# Fitting a minibinder to a bacterial Rep protein

The surface this binder covers, on a bacterial Rep family protein, is a stretch of β-sheet bordered by a helix and several loops. Every structure and binding outcome here is a prediction, with no measured affinity behind it.

The target, possibly one domain of the protein: MAKYTKASTWGMVVYPESAPENWQELLSETFMQFAVSPLHDKDINPDGEIKKPHWHVILIWDGPVTQNAAMKIAEKVNAPQPVKLESVRGAYR

The starting 66-residue minibinder: SLDAIDDRTTRRIREAARDPEIRRRLREGLAKSGTVTVRVPVPPPGEDGEVEWELIRRRKPKAASQ

Co-folded model of the target and the binder:
Amino acid sequence: MAKYTKASTWGMVVYPESAPENWQELLSETFMQFAVSPLHDKDINPDGEIKKPHWHVILIWDGPVTQNAAMKIAEKVNAPQPVKLESVRGAYR
Amino acid sequence: SLDAIDDRTTRRIREAARDPEIRRRLREGLAKSGTVTVRVPVPPPGEDGEVEWELIRRRKPKAASQ
């Protein structure tokens, strides 16, 4: 994966075990838009192990940013490195 | 490594973020709390029904006018 690819949406996983208790508040203080899934506490890895409880978070910027920008946000909530969420081929029409 | 967020979910959240009604609610949220939370139903992959994501933004407070 190229180090300097850009995207306006990045996926991040937040673990209750690792994140600051007020992690959503910390994220809100960046004034960016983000989306949070319900807590996932029953997921199973492809290898059969039960995953730790977690939220999926989509980070949303007004324009494309590099992974470094996404990583700075992840660091605020003690989350692992975010993954670029590319738009697939646009809606037909 | 992260579990992938599927493309359909990403698309639905992006569309919600650009939705004029949500943007209007964001503007109105500044008058009250400065944080807007909107629930976005998203069908999970391979399942019937919808799961609610929360779309969240805090607006910077305007400087108070004298």
């Amino acid at each position: 994966m190229a180090k300097y690819t850009k995207a306006s949406t990045w996926g991040m996983v937040v673990y209750p075990e690792s994140a600051p208790e007020n992690w959503q508040e910390l994220l809100s203080e960046t004034f960016m838009q983000f989306a949070v899934s319900p807590l996932h506490d029953k997921d199973i890895n492809p290898d059969g192990e039960i995953k730790k409880p977690h939220w999926h978070v989509i980070l949303i910027w007004d324009g494309p940013v590099t992974q470094n920008a996404a990583m700075k946000i992840a660091e605020k909530v003690n989350a692992p490195q975010p993954v670029k969420l590319e738009s697939v081929r646009g809606a037909y029409r | 490594s992260l579990d992938a967020i599927d493309d359909r979910t990403t698309r639905r959240i992006r569309e919600a973020a650009r939705d004029p009604e949500i943007r209007r609610r964001l503007r109105e949220g500044l008058a009250k709390s400065g944080t807007v939370t909107v629930r976005v139903p998203v069908p999970p992959p391979g399942e019937d029904g919808e799961v609610e994501w929360e779309l969240i933004r805090r607006r910077k407070p305007k400087a108070a006018s004298q």

The binder's N-terminal loop lies near target Val13 and Lys51, its first helix crosses target Ile58 and Leu85, and its second strand pairs with the target backbone at Phe34 and Val36. Each trial mutates the binder, starting from the best design so far, which we call the baseline.

## The helix and the paired strand

With methionine in place of Thr10 and phenylalanine in place of Arg57, is binding better, worse or the same? Worse, by prediction, so the baseline stays. Position 10 still meets target Leu85, and position 57 target Gln33. The losses lie elsewhere, including the hydrogen bond from binder Arg14 to the target's Leu85 backbone, and we cannot assign them to either mutation.

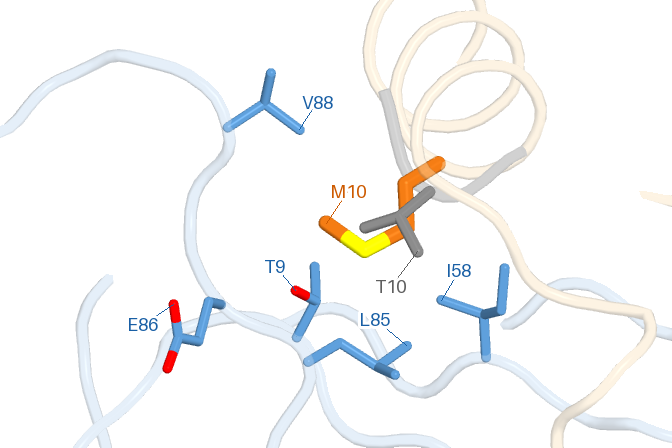
Methionine (orange) in place of Thr10 (gray), with target residues including Ile58 and Leu85 in blue. Each close-up shows one of several predicted models, with close polar atoms joined by dashes; only those that persist from model to model count as bonds in the text.

Does affinity improve with proline in place of Asp7 and lysine in place of Arg58? Yes, predicted affinity improves, and both mutations enter the baseline. Lys58 keeps arginine's contacts with target Ser28 and Phe31 and adds a salt bridge to Glu29. Pro7 gives up aspartate's faint contacts with target Glu86 and Val88. The new charge pair is a plausible cause, though removing an acid near Glu86 could also help.

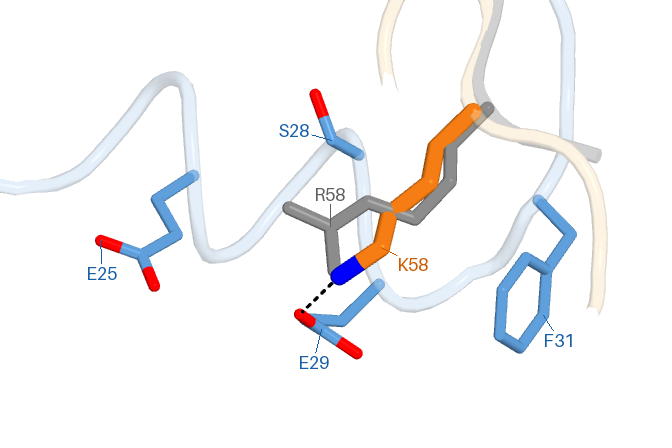
Lysine in place of Arg58, beside target Ser28, Glu29 and Phe31.

Which way do glutamate in place of Ser1 and valine in place of Lys58 push binding? Sharply downward in the model, and neither is kept. Glu1 only grazes target Lys51. Valine, short and uncharged, holds on to target Ser28 but loses Phe31 and the Glu29 salt bridge, suggesting that reach and charge matter here. Binder Arg14 also loses hydrogen bonds.

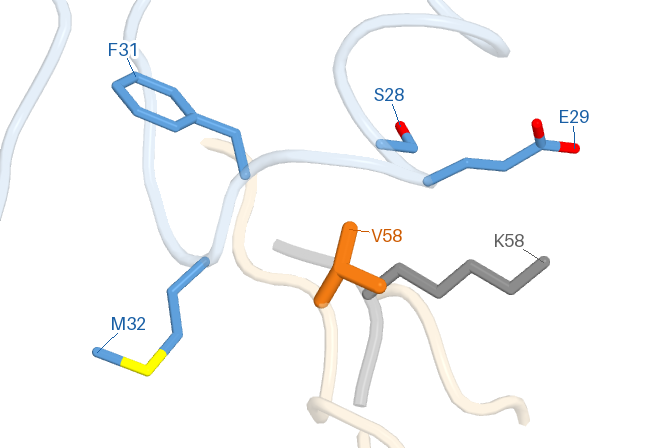
Valine in place of Lys58, with target Ser28, Glu29 and Phe31.

What is the direction of any change with asparagine in place of both Ala17 and Trp53? Downward: predicted binding deteriorates greatly. Position 17 still just brushes target Gln33 and Ile60. Asn53 retains target Val36 and Ser37 but loses Ala35, His56 and Ile58, and the binder shifts. A small amide probably cannot cover the patch that tryptophan's broad ring spans.

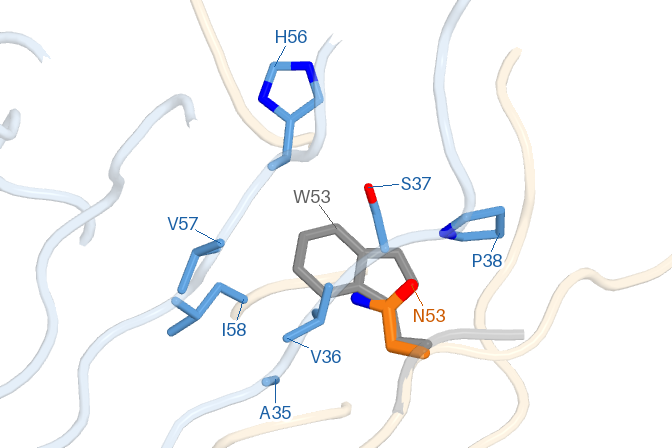
Asparagine in place of Trp53, with target Ala35, Val36, His56 and Ile58.

## The N-terminal loop

How does the binder fare with leucine in place of Asp3 and valine in place of Ile13? It is predicted to fare worse. Leu3 trades the salt bridge to target Lys51 for nonpolar contact with that residue and target Val13. The binder's new valine still reaches target Ala35 and Ile58, while binder Ile5 leaves target Leu85. Looser packing under the helix is one possible reading.

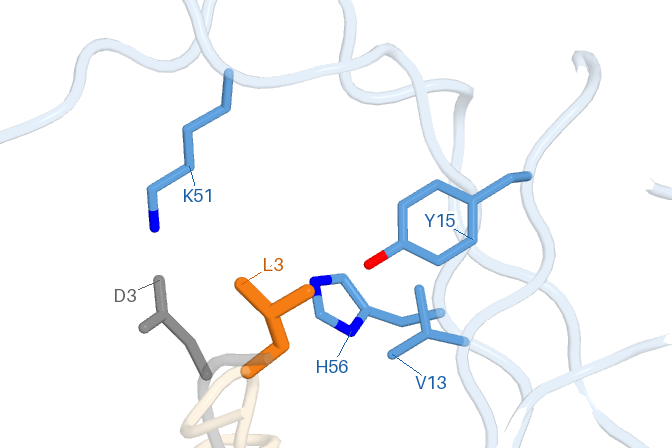
Leucine in place of Asp3, near target Val13 and Lys51.

Now take alanine in place of Asp3 and valine in place of Pro44: better, worse or the same? Better, the prediction says, and both are carried forward. Ala3 also gives up the salt bridge, settling against target Met12 and Val83, while binder Leu2 takes over target His56 from binder Ile5. Val44, like the proline, makes no lasting contact. That salt bridge seems dispensable, and a small side chain may let the loop reseat, though position 44 could act indirectly.

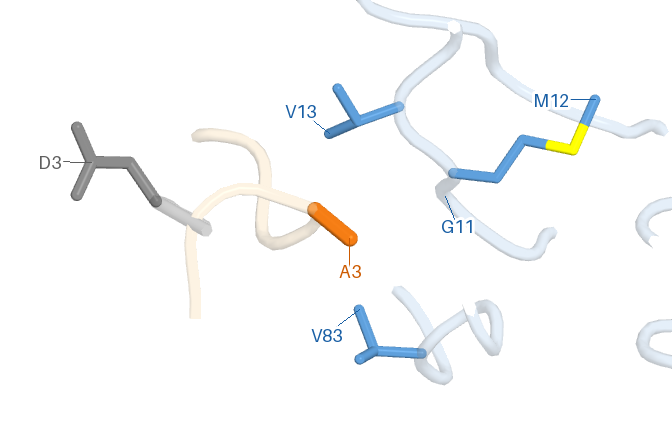
Alanine in place of Asp3, near target Met12 and Val83, with the old binder laid onto the new pose.

## The sheet edge and its neighbors

Can you tell me whether aspartate in place of Glu54 and arginine in place of Lys60 improve affinity? No, computed affinity is about steady, and the baseline stands. Position 54 keeps its hydrogen bond to target Val36, which runs backbone to backbone and so should tolerate a shorter side chain. Arg60 rests against target Phe31 as lysine does.

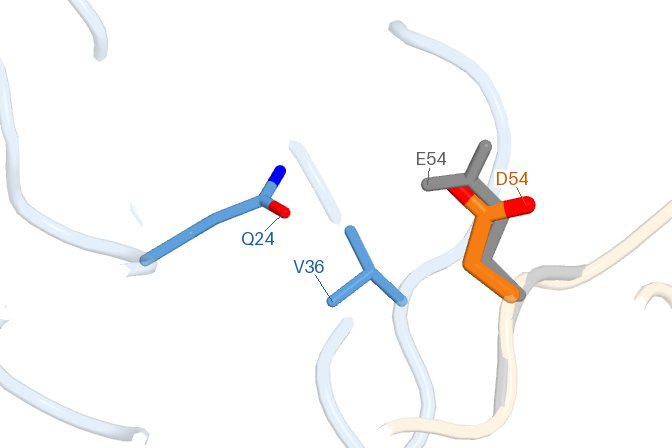
Aspartate in place of Glu54, with target Gln24 and Val36.

Where do valine in place of Ala4 and arginine in place of Leu55 push binding? Far downward, by prediction. The variant cannot be placed reliably on the target, so there are no new contacts to read. In the baseline, Ala4 skims target Val83 and Leu85, and Leu55 lies against target Gln33 and Ala35. Putting a charge against that alanine may be costly, but this is conjecture.

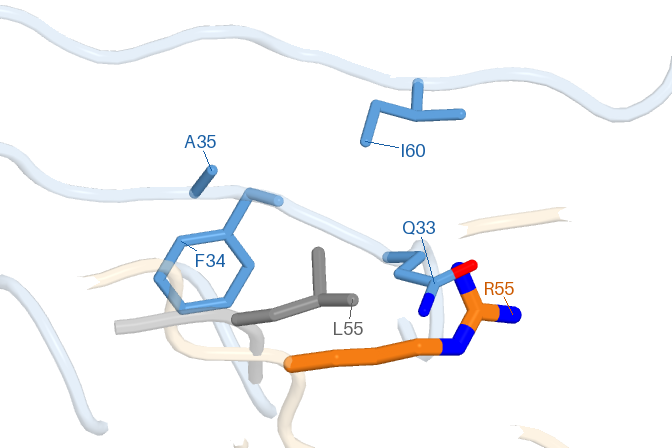
Arginine in place of Leu55, near target Gln33 and Ala35, with the variant laid onto the earlier design's pose.

For leucine in place of Ile56 and isoleucine in place of Lys58, which way does binding move, if at all? Modelled binding deteriorates steeply. Leu56 keeps the backbone hydrogen bond to target Phe34 but loses the packing against it. Ile58 leaves target Ser28 and only grazes Phe31 and Met32. The binder shifts and its N-terminal loop sheds contacts, which suggests that shape matters here beyond mere hydrophobicity.

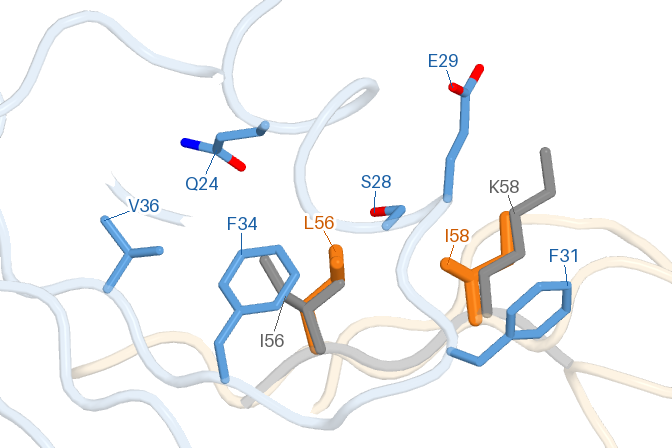
Leucine in place of Ile56 and isoleucine in place of Lys58, with target Ser28, Phe31 and Phe34.

How does a variant fare with glutamate in place of Pro7, valine in place of Thr10 and leucine in place of Arg57? It fares worse in the prediction. Val10 and Leu57 keep their target partners, Leu85 and Gln33. Glu7 loses proline's contact with target Ser87 and brushes Glu86, where like charges may repel. Binder Leu2 and Ala3 also lose contacts, so the cause stays open.

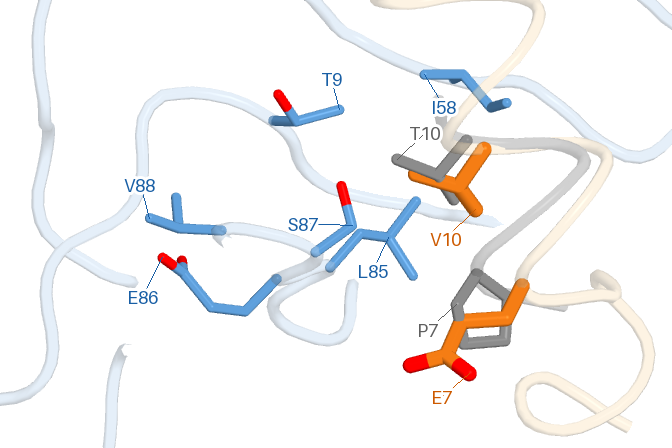
Valine in place of Thr10 and glutamate in place of Pro7, with target Leu85, Glu86 and Ser87.

Is binding better, worse or the same with serine in place of Ala4 and methionine in place of both Leu55 and Ile56? About the same, as computed, so none is adopted. Position 4 remains marginal, and Met55 keeps target Gln33 while losing Ala35. Met56 preserves both the backbone bond and the packing with target Phe34, perhaps because its flexible chain adapts to the ring.

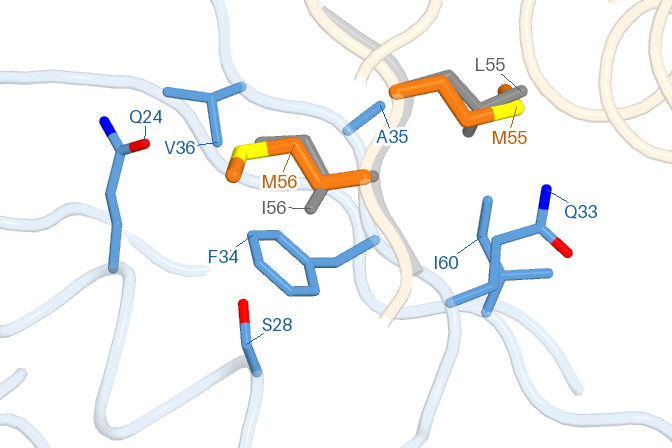
Methionine in place of Leu55 and Ile56, beside target Gln33, Phe34 and Ala35.

## The face of the sheet and its rim

Do leucine in place of Ala17, glutamine in place of Arg57 and arginine in place of Lys60 improve affinity? Yes, expected affinity rises, and all three join the baseline. Leu17 turns a glancing contact with target Ile60 into real hydrophobic packing, and Gln57 adds a hydrogen bond to target Gln33. Arg60 stays on target Phe31, as in the earlier neutral trial, so the other two are likelier contributors, though neither is isolated.

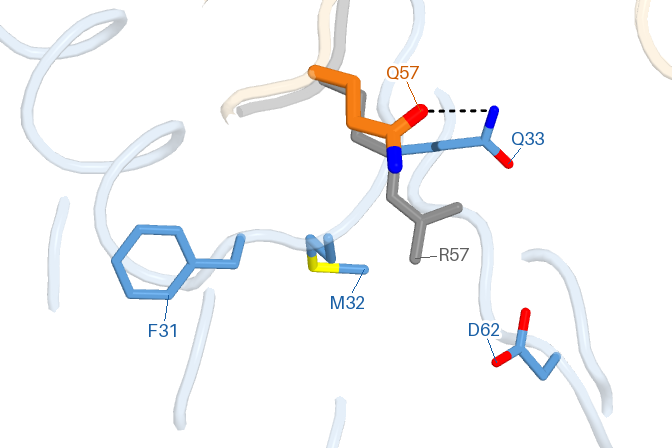
Glutamine in place of Arg57, with target Phe31, Met32 and Gln33.

In which direction do phenylalanine in place of Trp53 and arginine in place of Lys58 push binding? Strongly downward, according to the model. Phe53 covers target Ala35, Val36 and Ser37 but falls short of His56 and Ile58, so being aromatic may not be enough. Arg58 loses the salt bridge to target Glu29, and either loss could contribute.

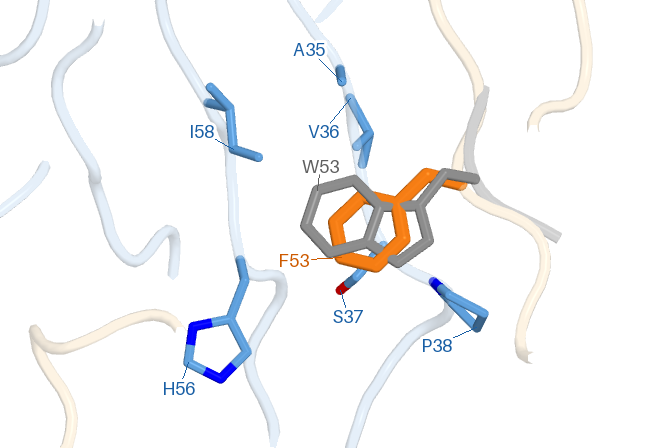
Phenylalanine in place of Trp53, with target Ala35, Ser37, His56 and Ile58.

What change, if any, follows tyrosine in place of Arg11, lysine in place of Ile13 and arginine in place of Lys58? Predicted binding deteriorates severely. Tyr11 gains firmer contact with target Val88, but Arg58 again lacks the Glu29 bridge. Lys13 loses target Ala35 and brings a charge toward nonpolar Ile58, probably a poor setting for a group that prefers water.

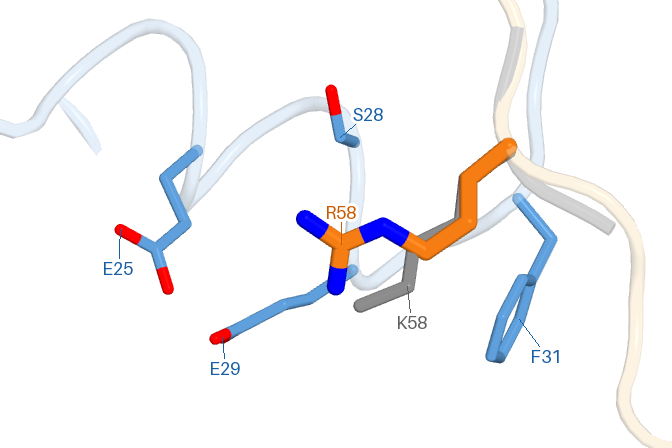
Arginine in place of Lys58, beside target Ser28, Glu29 and Phe31.

How do leucine in place of Thr10 and aspartate in place of Leu17 fare against the baseline? Much worse, by prediction. Leu10 keeps target Leu85 and adds Thr9 and Ile58, while Asp17 swaps packing against target Ile60 for a hydrogen bond to Gln33. The new contacts apparently cannot offset a charge beside a hydrophobic patch, although crowding at position 10 is also possible.

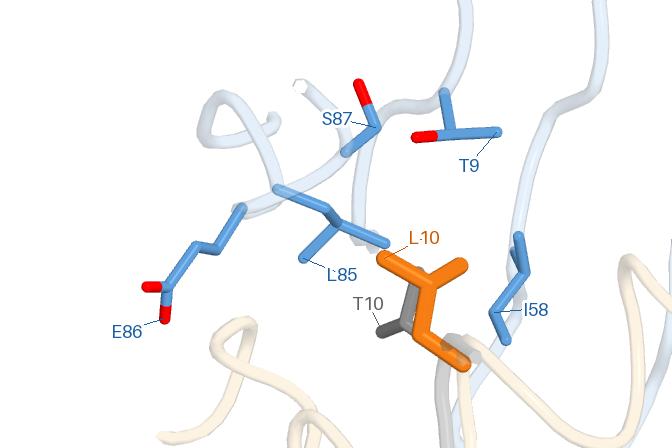
Leucine in place of Thr10, with target Thr9, Ile58 and Leu85.

With methionine in place of Leu2 and alanine in place of Glu54, is binding better, worse or the same? It is predicted to be about the same, and the baseline stays. Met2 keeps target His54 and exchanges Val13 and His56 for Lys51. Ala54 retains the backbone bond to target Val36, again suggesting that this side chain matters little.

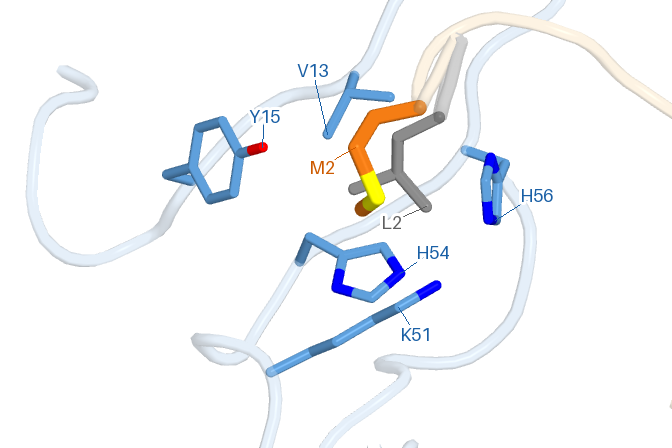
Methionine in place of Leu2, near target Val13, Lys51, His54 and His56.

## The whole interface

The best design is predicted to bind far better than the start. It carries Ala3, Pro7, Leu17, Val44, Gln57, Lys58 and Arg60, and its interface is modelled with confidence.

Its sequence: SLAAIDPRTTRRIREALRDPEIRRRLREGLAKSGTVTVRVPVPVPGEDGEVEWELIQKRRPKAASQ

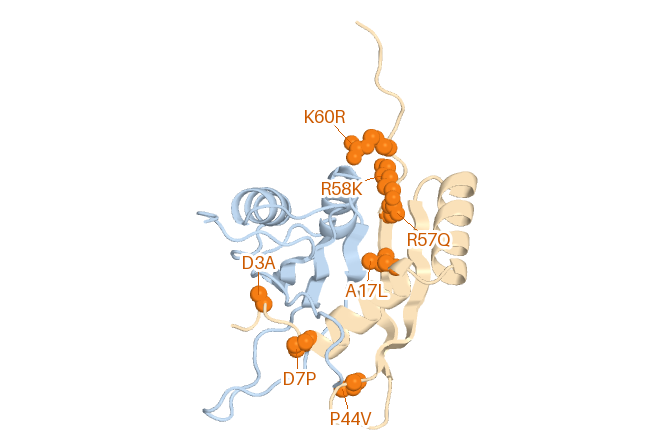
The final complex, with the target pale blue, the binder pale orange and side chains that differ from the start as orange spheres.

So what does this target want? Because the mutations come in groups, each preference is an inference. The predictions favor a strand paired with target Phe34 and Val36, flanked by hydrophobic cover: binder Trp53 reaching target His56 and Ile58, binder Ile13 over target Ala35 and Ile58, and binder Leu17 against target Ile60. Binder position 56 accepts isoleucine or methionine, position 55 leucine or methionine, and position 54 works mainly through its backbone.

At the rim, they favor binder Gln57 hydrogen-bonding to target Gln33, binder Lys58 within reach of target Glu29, and a small nonpolar residue at binder position 3. They disfavor designs that shrink Trp53, put short branched side chains at 58, or bring charge into positions 13, 17 or 55.